Substitutions in a nanobody designed against an SCP-2 family protein

The target is an SCP-2 sterol transfer family protein from a Gammaproteobacteria bacterium.

Target sequence: MLNLFGNDWMSKYKDEWNKDPYLAKKLNEIKFTSTIGYGFPDEPRPRACIVIKNGYVVEAGNYTGQPLNWDLRAKQTHWEEWINREVSSTGLGLAWSTGKLKFIKGDYKEMIKSPAMSSPFIKSFSAMSRIS

Starting nanobody, numbered sequentially along the chain: QVQLVESGGGLVQTGDSLRLSCAASGRTSDIFLLGWFRQAPGKERELVAAIIVIWGSTYYADFAKGRFTISRDNAKNMLYLRMSSLKPEDTAVYYCAAVTGRREDRGTEPYHYWGQGTQVTVSS

A model of the two together, with the target as the first chain:
């Protein structure tokens, strides 16, 4: 099993993201360009990030100081729970509202108001579940 | 700021039904989640049921499935919990809760509002 958010894991995540027409292709339709960090609570920086250009991940791996638009933190057990059991929109909403999924950067409440973003956001967790 | 006032608690017998009510007032347009929590003596507060407002979807804790029903009246800003087939282990203080997003820079953390709670006691 690959280490969560390690370079090899992130490389596979990039592949799963880019081949998913309900994730990369949908975000391409709105030319979504952003940088997303992933990590754990109580650490000063995320462990890893992806760089997205027009919906597709063009860079994925260790966080080395890239400017972030989003910075997502949760305990490893919570990440594993969502990856292993595929999280629903209700499950993510509950995770945010109870503090299990933290947005150090980015506004979850504003993101879910846009169907063009909220659906691919959920799919990004589905892409994680396909890595193993 | 959101104010929550619970009502409908009381002493009932095993097998009875009871409906709790929660009146929400104040800045209710920013509410993301409305829910019921409970705290029994010597135990931590636990989620019973919730509604995610934007989707209208509901969540129930395992102990509540099939026995409890959460519902909402948006026009009256009321949240309800209908509890049936009550058991002594359901004895607790029941709290209405609202979760909002606070806006700070570009990140938002949830903020919880709580009512004062209403006691439900289920006798054997």
């Amino acid at each position: 099993m690959l280490n969560l958010f390690g370079n090899d894991w992130m490389s596979k995540y990039k592949d799963e993201w880019n081949k998913d027409p309900y994730l990369a292709k949908k975000l391409n339709e709105i030319k979504f360009t952003s940088t997303i960090g992933y990590g754990f609570p109580d650490e000063p920086r995320p462990r890893a990030c992806i760089v997205i250009k027009n919906g597709y991940v063009v860079e994925a791996g260790n966080y080395t100081g890239q400017p972030l638009n989003w910075d997502l933190r949760a305990k490893q057990t919570h990440w594993e729970e969502w990856i292993n059991r595929e999280v629903s929109s209700t499950g993510l909403g509950l995770a945010w509202s109870t503090g299990k999924l933290k947005f150090i950067k980015g506004d979850y409440k504003e993101m879910i108001k846009s169907p063009a973003m909220s659906s691919p956001f959920i799919k990004s967790f589905s892409a994680m579940s396909r890595i193993s | 700021q959101v104010q929550l006032v619970e009502s409908g608690g009381g002493l009932v017998q095993t097998g009875d039904s009871l409906r709790l009510s929660c009146a929400a007032s104040g800045r209710t347009s920013d509410i993301f989640l409305l829910g019921w929590f409970r705290q029994a003596p010597g135990k931590e507060r636990e989620l019973v049921a919730a509604i995610i407002v934007i989707w209208g979807s509901t969540y129930y804790a395992d102990f509540a499935k099939g026995r409890f029903t959460i519902s909402r009246d948006n026009a009256k800003n009321m949240l309800y919990l209908r509890m049936s087939s009550l058991k002594p282990e359901d004895t607790a203080v029941y709290y209405c809760a609202a979760v909002t997003g606070r806006r700070e820079d570009r990140g938002t953390e949830p903020y919880h509002y709580w009512g004062q709670g209403t006691q439900v006691t289920v006798s054997s």

All structures and outcomes here are computed predictions, not assay measurements.

The first candidate carries W55R in CDR2, where the binder's tryptophan rests against target S89 and I112. The predicted effect on binding is a large impairment. The variant cannot be placed reliably on the target, which suggests that a flexible, charged arginine is a poor stand-in for a broad aromatic ring here.

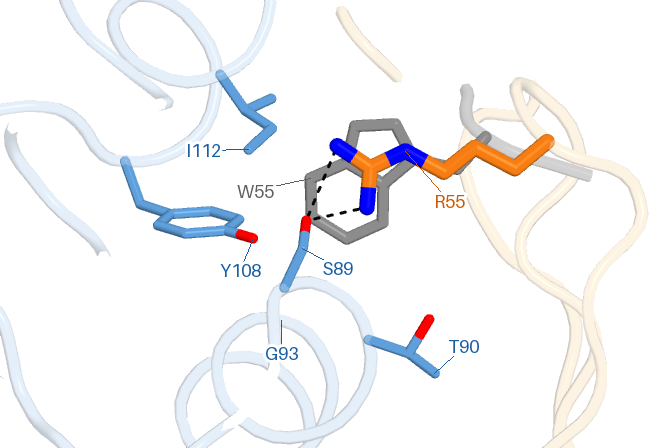
W55R beside target S89, T90, G93, Y108 and I112, with the old side chain gray, the new one orange and target residues blue. In every panel, a dashed line is a polar contact in that particular model; the description keeps to bonds found in a majority of the models.

The next candidate combines L33Y in CDR1 with V99L and P110L in CDR3. Binder L33 grazes target L94 and S97, V99 meets target S97, and P110 lies against target W96 and S97. Once these substitutions are introduced, the nanobody is predicted to become a far weaker binder. No dependable complex emerges. Three larger side chains may crowd the surface around target S97, but their effects cannot be separated.

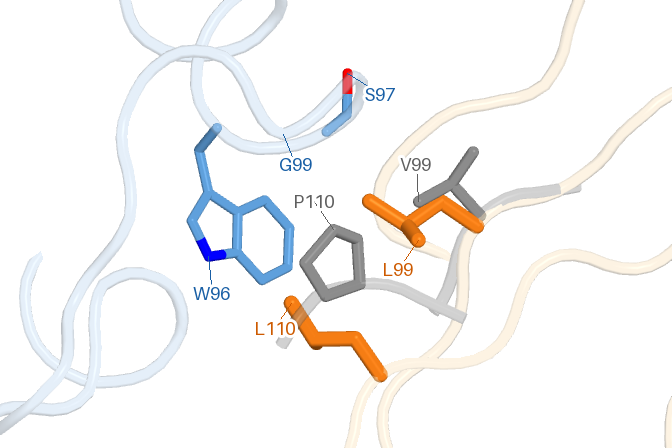
P110L and V99L, laid onto the earlier design's pose, with target W96, S97 and G99.

E104T replaces a CDR3 glutamate that has no stable contact with the target. In silico, it should raise affinity, and it enters the parent sequence. The threonine makes no stable contact either, but its loop engages differently. Binder R103 gains a salt bridge to target E110, while binder T108 moves a backbone hydrogen bond from target W96 to D107 and meets target K109. Binder R106 loses its backbone bond to target G106. The benefit is probably indirect, perhaps from removing a negative charge from a loop that faces acidic target residues.

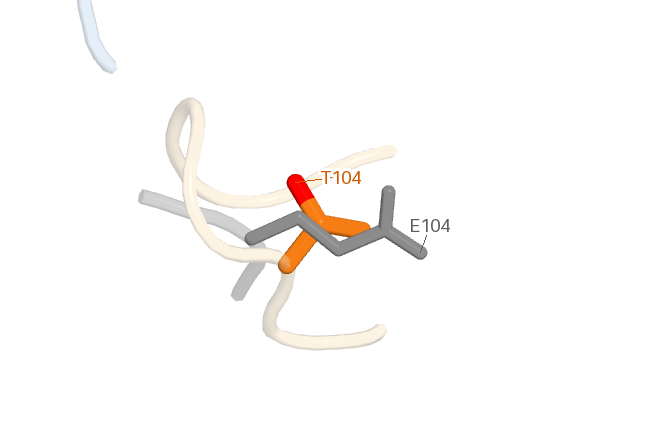
E104T, with no target residue near enough to be drawn.

R106N changes a CDR3 arginine that leans on target I104. With it, the binder is expected to grip the target better, and the substitution is kept. The asparagine lies against target K105 and restores the backbone-to-backbone hydrogen bond with target G106. A shorter, neutral side chain may settle more easily beside the lysine.

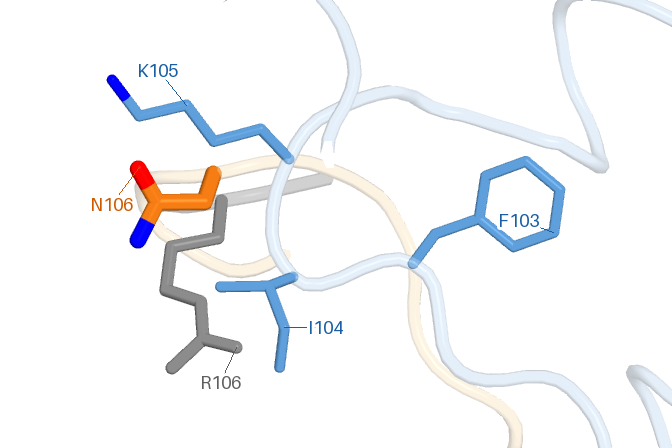
R106N with target F103, I104 and K105.

D105E lengthens a CDR3 side chain that makes no lasting target contact. The variant is predicted to bind about as strongly as the parent sequence, which stays unchanged. Binder I52 picks up a contact with target T90, but the glutamate remains unengaged, consistent with a conservative change outside the contact surface.

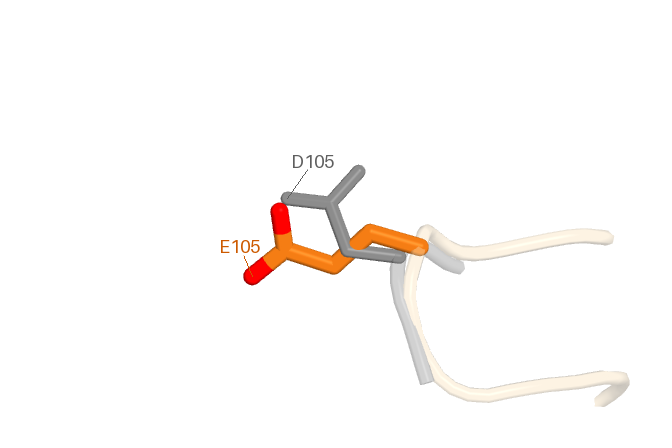
D105E, with no target residue within drawing range.

G101I adds a branched side chain to CDR3, where glycine only brushes target W96 and K109. The modelled result is a probable impairment of binding. The isoleucine contacts target W96, Y108 and K109, and binder T108 gains a hydrogen bond to the backbone of target Y108. However, hydrogen bonds from binder D30 to target K109 and from binder T108 to target D107 disappear. The added bulk seems to shift the loops into a poorer arrangement.

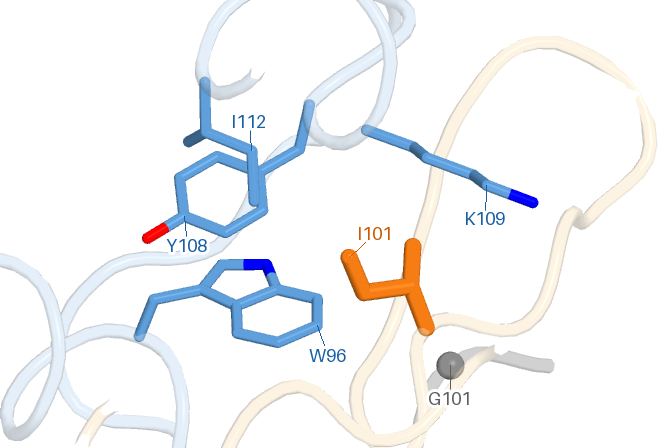
G101I with target W96, Y108, K109 and I112.

Another candidate joins F32Y and L33F in CDR1 with R103G in CDR3. Binder F32 sits among target G93, W96, S97, Y108 and I112, L33 skims target L94 and S97, and R103 forms a salt bridge with target D107. Once all three are introduced, predicted binding becomes weaker. Binder Y32 trades target G93 and S97 for K109, and F33 presses on target L94 and S97. The salt bridge is gone, as is the bond from binder D30 to target K109. These losses may outweigh the new packing, although this candidate isolates no single cause.

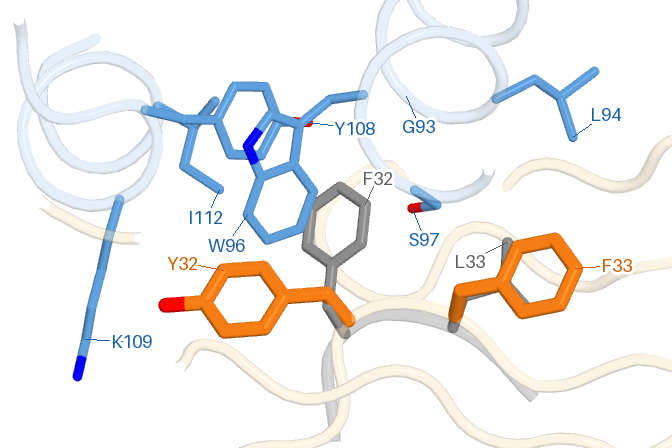
F32Y and L33F with target G93, L94, W96, S97, Y108, K109 and I112.

N106E alters the CDR3 asparagine that touches target K105 and pairs with the backbone of target G106. In silico, it should leave affinity about the same, and it is not adopted. Glutamate keeps both contacts, though binder T108 loses its backbone bond to target D107. A negative charge beside the lysine apparently brings no net benefit.

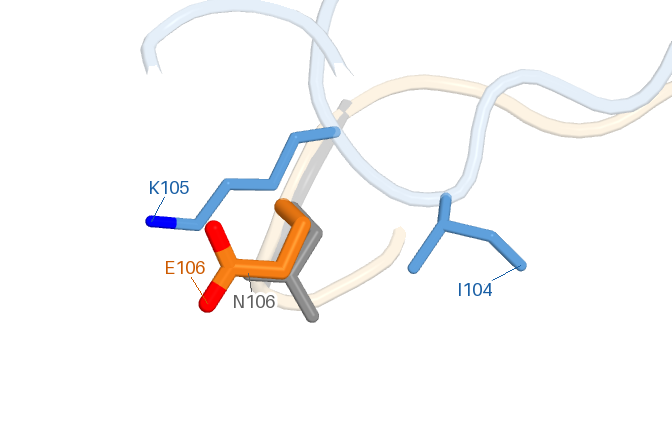
N106E with target I104 and K105.

A50I enlarges a CDR2 alanine that just reaches target L94. With it, the binder is predicted to grip the target far worse. No reliable binding geometry is found, possibly because isoleucine does not fit the space between the nanobody and the target helix.

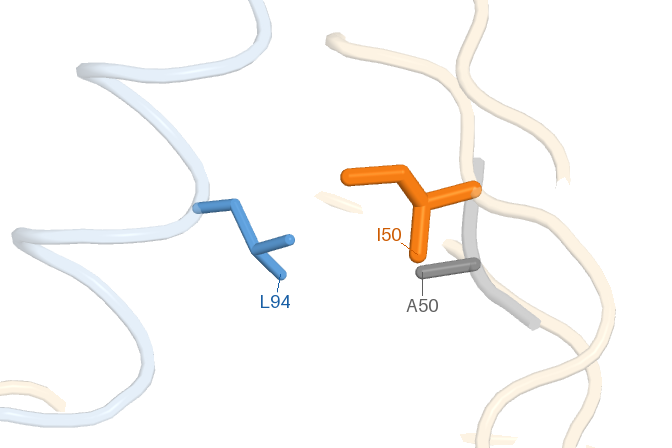
A50I with target L94.

P110G removes the CDR3 proline ring that lies against target W96 and S97. The variant is computed to bind much less strongly than the parent sequence, and its position on the target is uncertain. Glycine probably gives up both the ring's packing and its restraint on the loop.

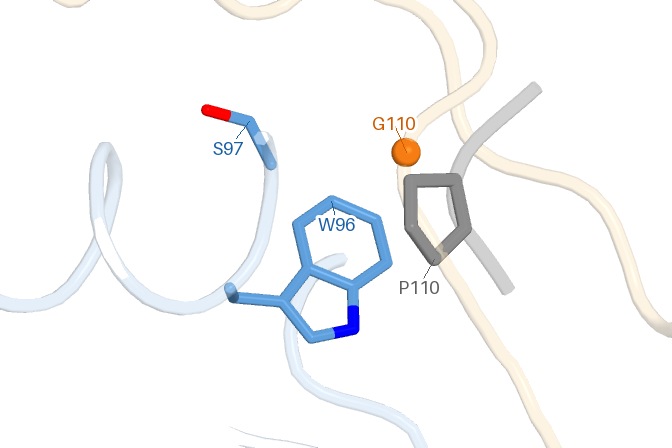
P110G with target W96 and S97.

L33N, T58S and P110F together alter all three CDRs. Binder L33 lightly touches target L94 and S97, T58 grazes target T90, and P110 rests on target W96 and S97. The predicted effect is a severe impairment, with no trustworthy complex to inspect. The loss of proline could be enough, given the result for P110G, but the other substitutions may contribute.

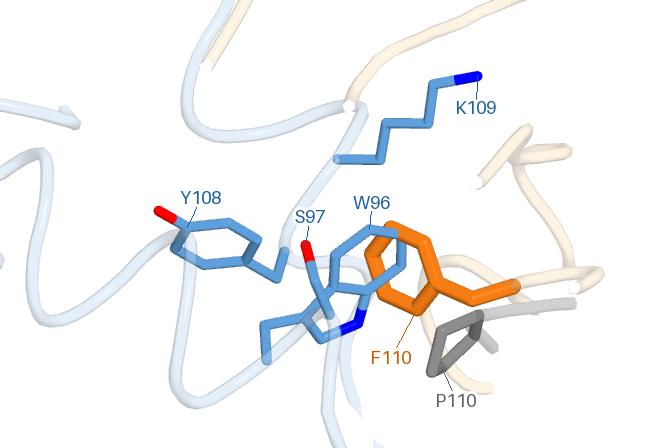
P110F, laid onto the earlier design's pose, with target W96, S97, Y108 and K109.

G101T puts a small polar side chain on the CDR3 glycine that skims target W96 and K109. Once it is introduced, the nanobody is expected to become a much weaker binder. Threonine contacts both residues and hydrogen bonds to the lysine, but the backbone bonds from binder D30 to target K109 and from binder N106 to target G106 are lost. Together with G101I, this suggests that the loop needs glycine's small size or backbone freedom.

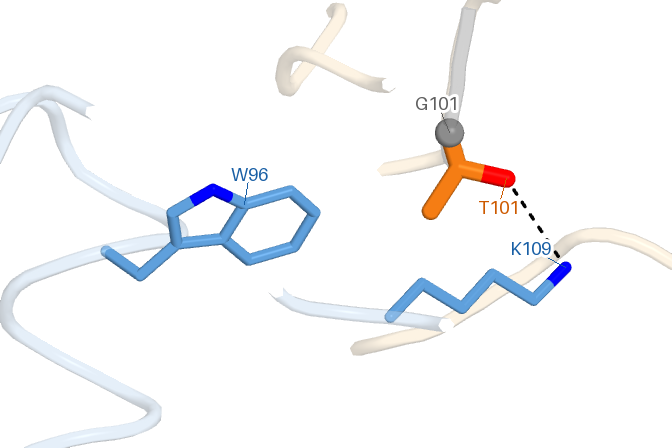
G101T with target W96 and K109.

F32Y alone adds a hydroxyl to the CDR1 ring seated among target G93, W96, S97, Y108 and I112. In silico, it should lower affinity. Tyrosine keeps all these neighbors and adds a hydrogen bond to target Y108, so the contacts do not explain the decline. Burying a hydroxyl in a largely nonpolar site may cost more than the bond returns.

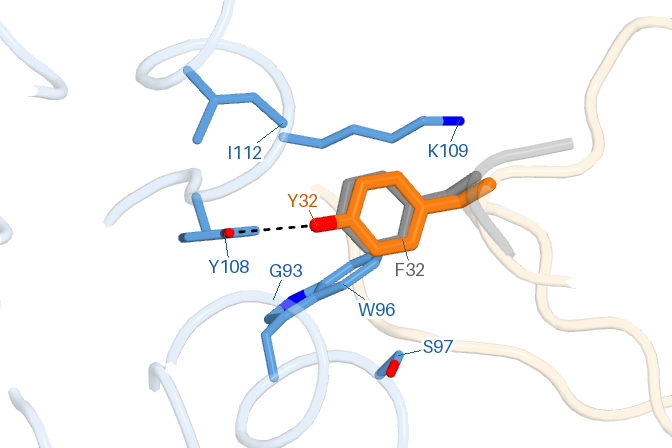
F32Y with target G93, W96, S97, Y108, K109 and I112.

I52V shortens a CDR2 side chain that touches target L94. With it, the modelled binder grips the target worse. Valine contacts target T90 instead, binder L33 closes on target L94, and binder N106 loses its backbone bond to target G106. Isoleucine's extra carbon may help seat the nanobody on the helix.

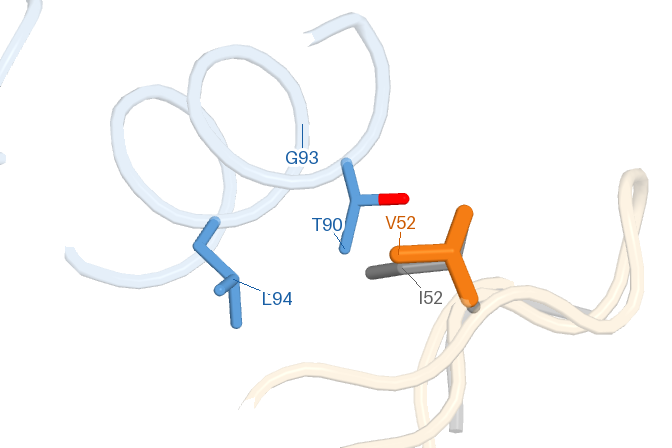
I52V with target T90, G93 and L94.

I54R in CDR2 is combined with Y111K and H112R in CDR3. Binder I54 rests on target I112, Y111 has no stable target contact, and H112 hydrogen bonds to the backbone of target S97. The variant is predicted to bind more strongly than the parent sequence and replaces it. Binder R54 hydrogen bonds to the backbone of target I112, and R112 keeps the bond to target S97. Binder L33 settles against target L94, while D30 loses its bond to target K109 and F32 its contact with target S97. Long hydrogen bond donors may suit these backbone carbonyls, but no one substitution can be credited.

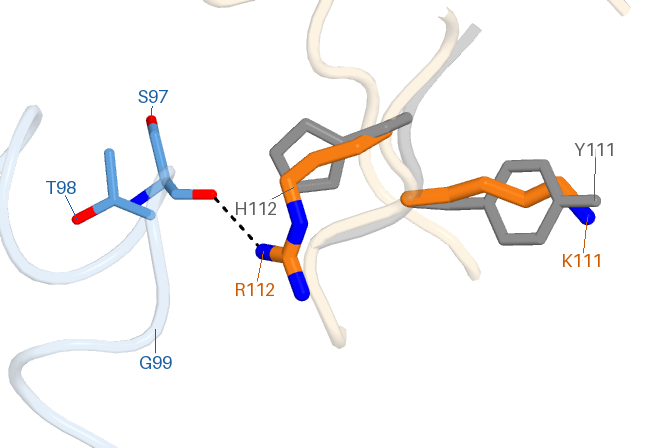
H112R and Y111K with target S97, T98 and G99.

Y59R replaces a CDR2 tyrosine that lies against target L94. The computed result is a large impairment of binding. Arginine still reaches the leucine, so the contacts alone do not account for it. A charged side chain probably covers this nonpolar residue less well than an aromatic ring.

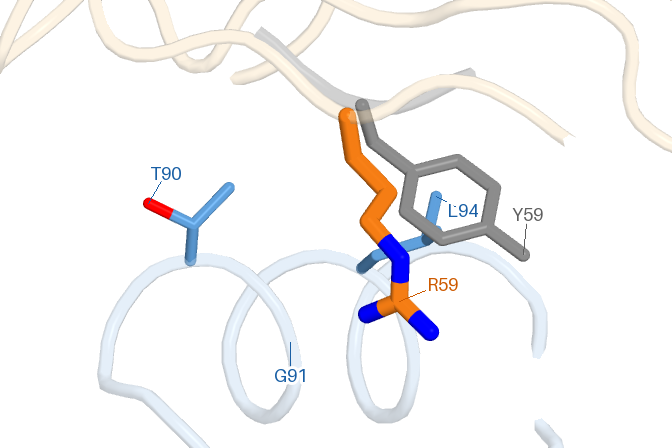
Y59R with target T90, G91 and L94.

V99W changes the CDR3 valine that meets target S97. Once it is introduced, the nanobody is predicted to become a far weaker binder. No credible bound arrangement results, suggesting that there is too little room for tryptophan.

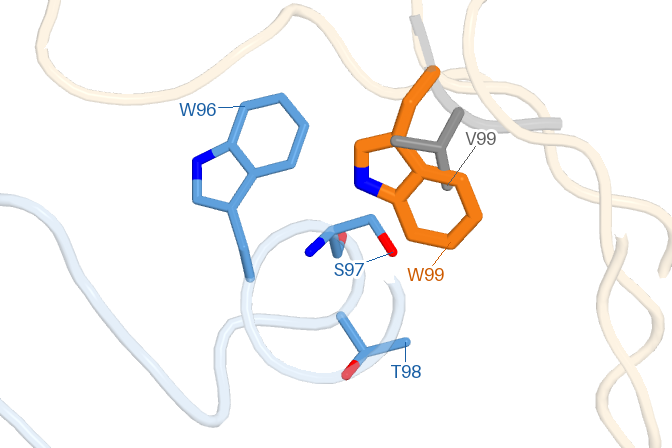
V99W with target W96, S97 and T98.

The best design carries I54R, E104T, R106N, Y111K and H112R, and its predicted binding is far better than that of the starting nanobody.

Final sequence: QVQLVESGGGLVQTGDSLRLSCAASGRTSDIFLLGWFRQAPGKERELVAAIIVRWGSTYYADFAKGRFTISRDNAKNMLYLRMSSLKPEDTAVYYCAAVTGRRTDNGTEPKRYWGQGTQVTVSS

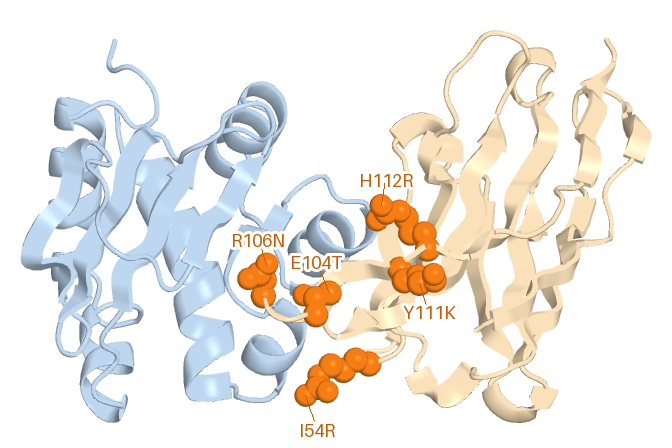
The final complex, with the target pale blue, the binder pale orange and side chains that differ from the start as orange spheres.

The predictions favor a binder that covers the target's helical surface with closely fitted nonpolar side chains. These include binder F32 against target G93, W96, Y108 and I112, binder W55 against target S89 and I112, and binder I52 against target G93. Binder L33, L47 and Y59 surround target L94, while the compact binder residues V99 and P110 lie on target S97, with the proline also reaching target W96.

Around this core, the favored contacts are polar. Binder R103 pairs with target D107 and E110, binder T108 and S57 hydrogen bond to target D107 and T90 respectively, and binder R54 and R112 bond to the target backbone. In CDR3, threonine is preferred to glutamate at 104, and asparagine to arginine at 106, where glutamate serves about as well as asparagine.

The predictions disfavor arginine in place of the binder's aromatic residues at 55 and 59, extra bulk at A50, V99 or G101, a hydroxyl on F32, a shorter side chain at I52, and replacement of P110. An added contact or hydrogen bond does not by itself improve predicted binding.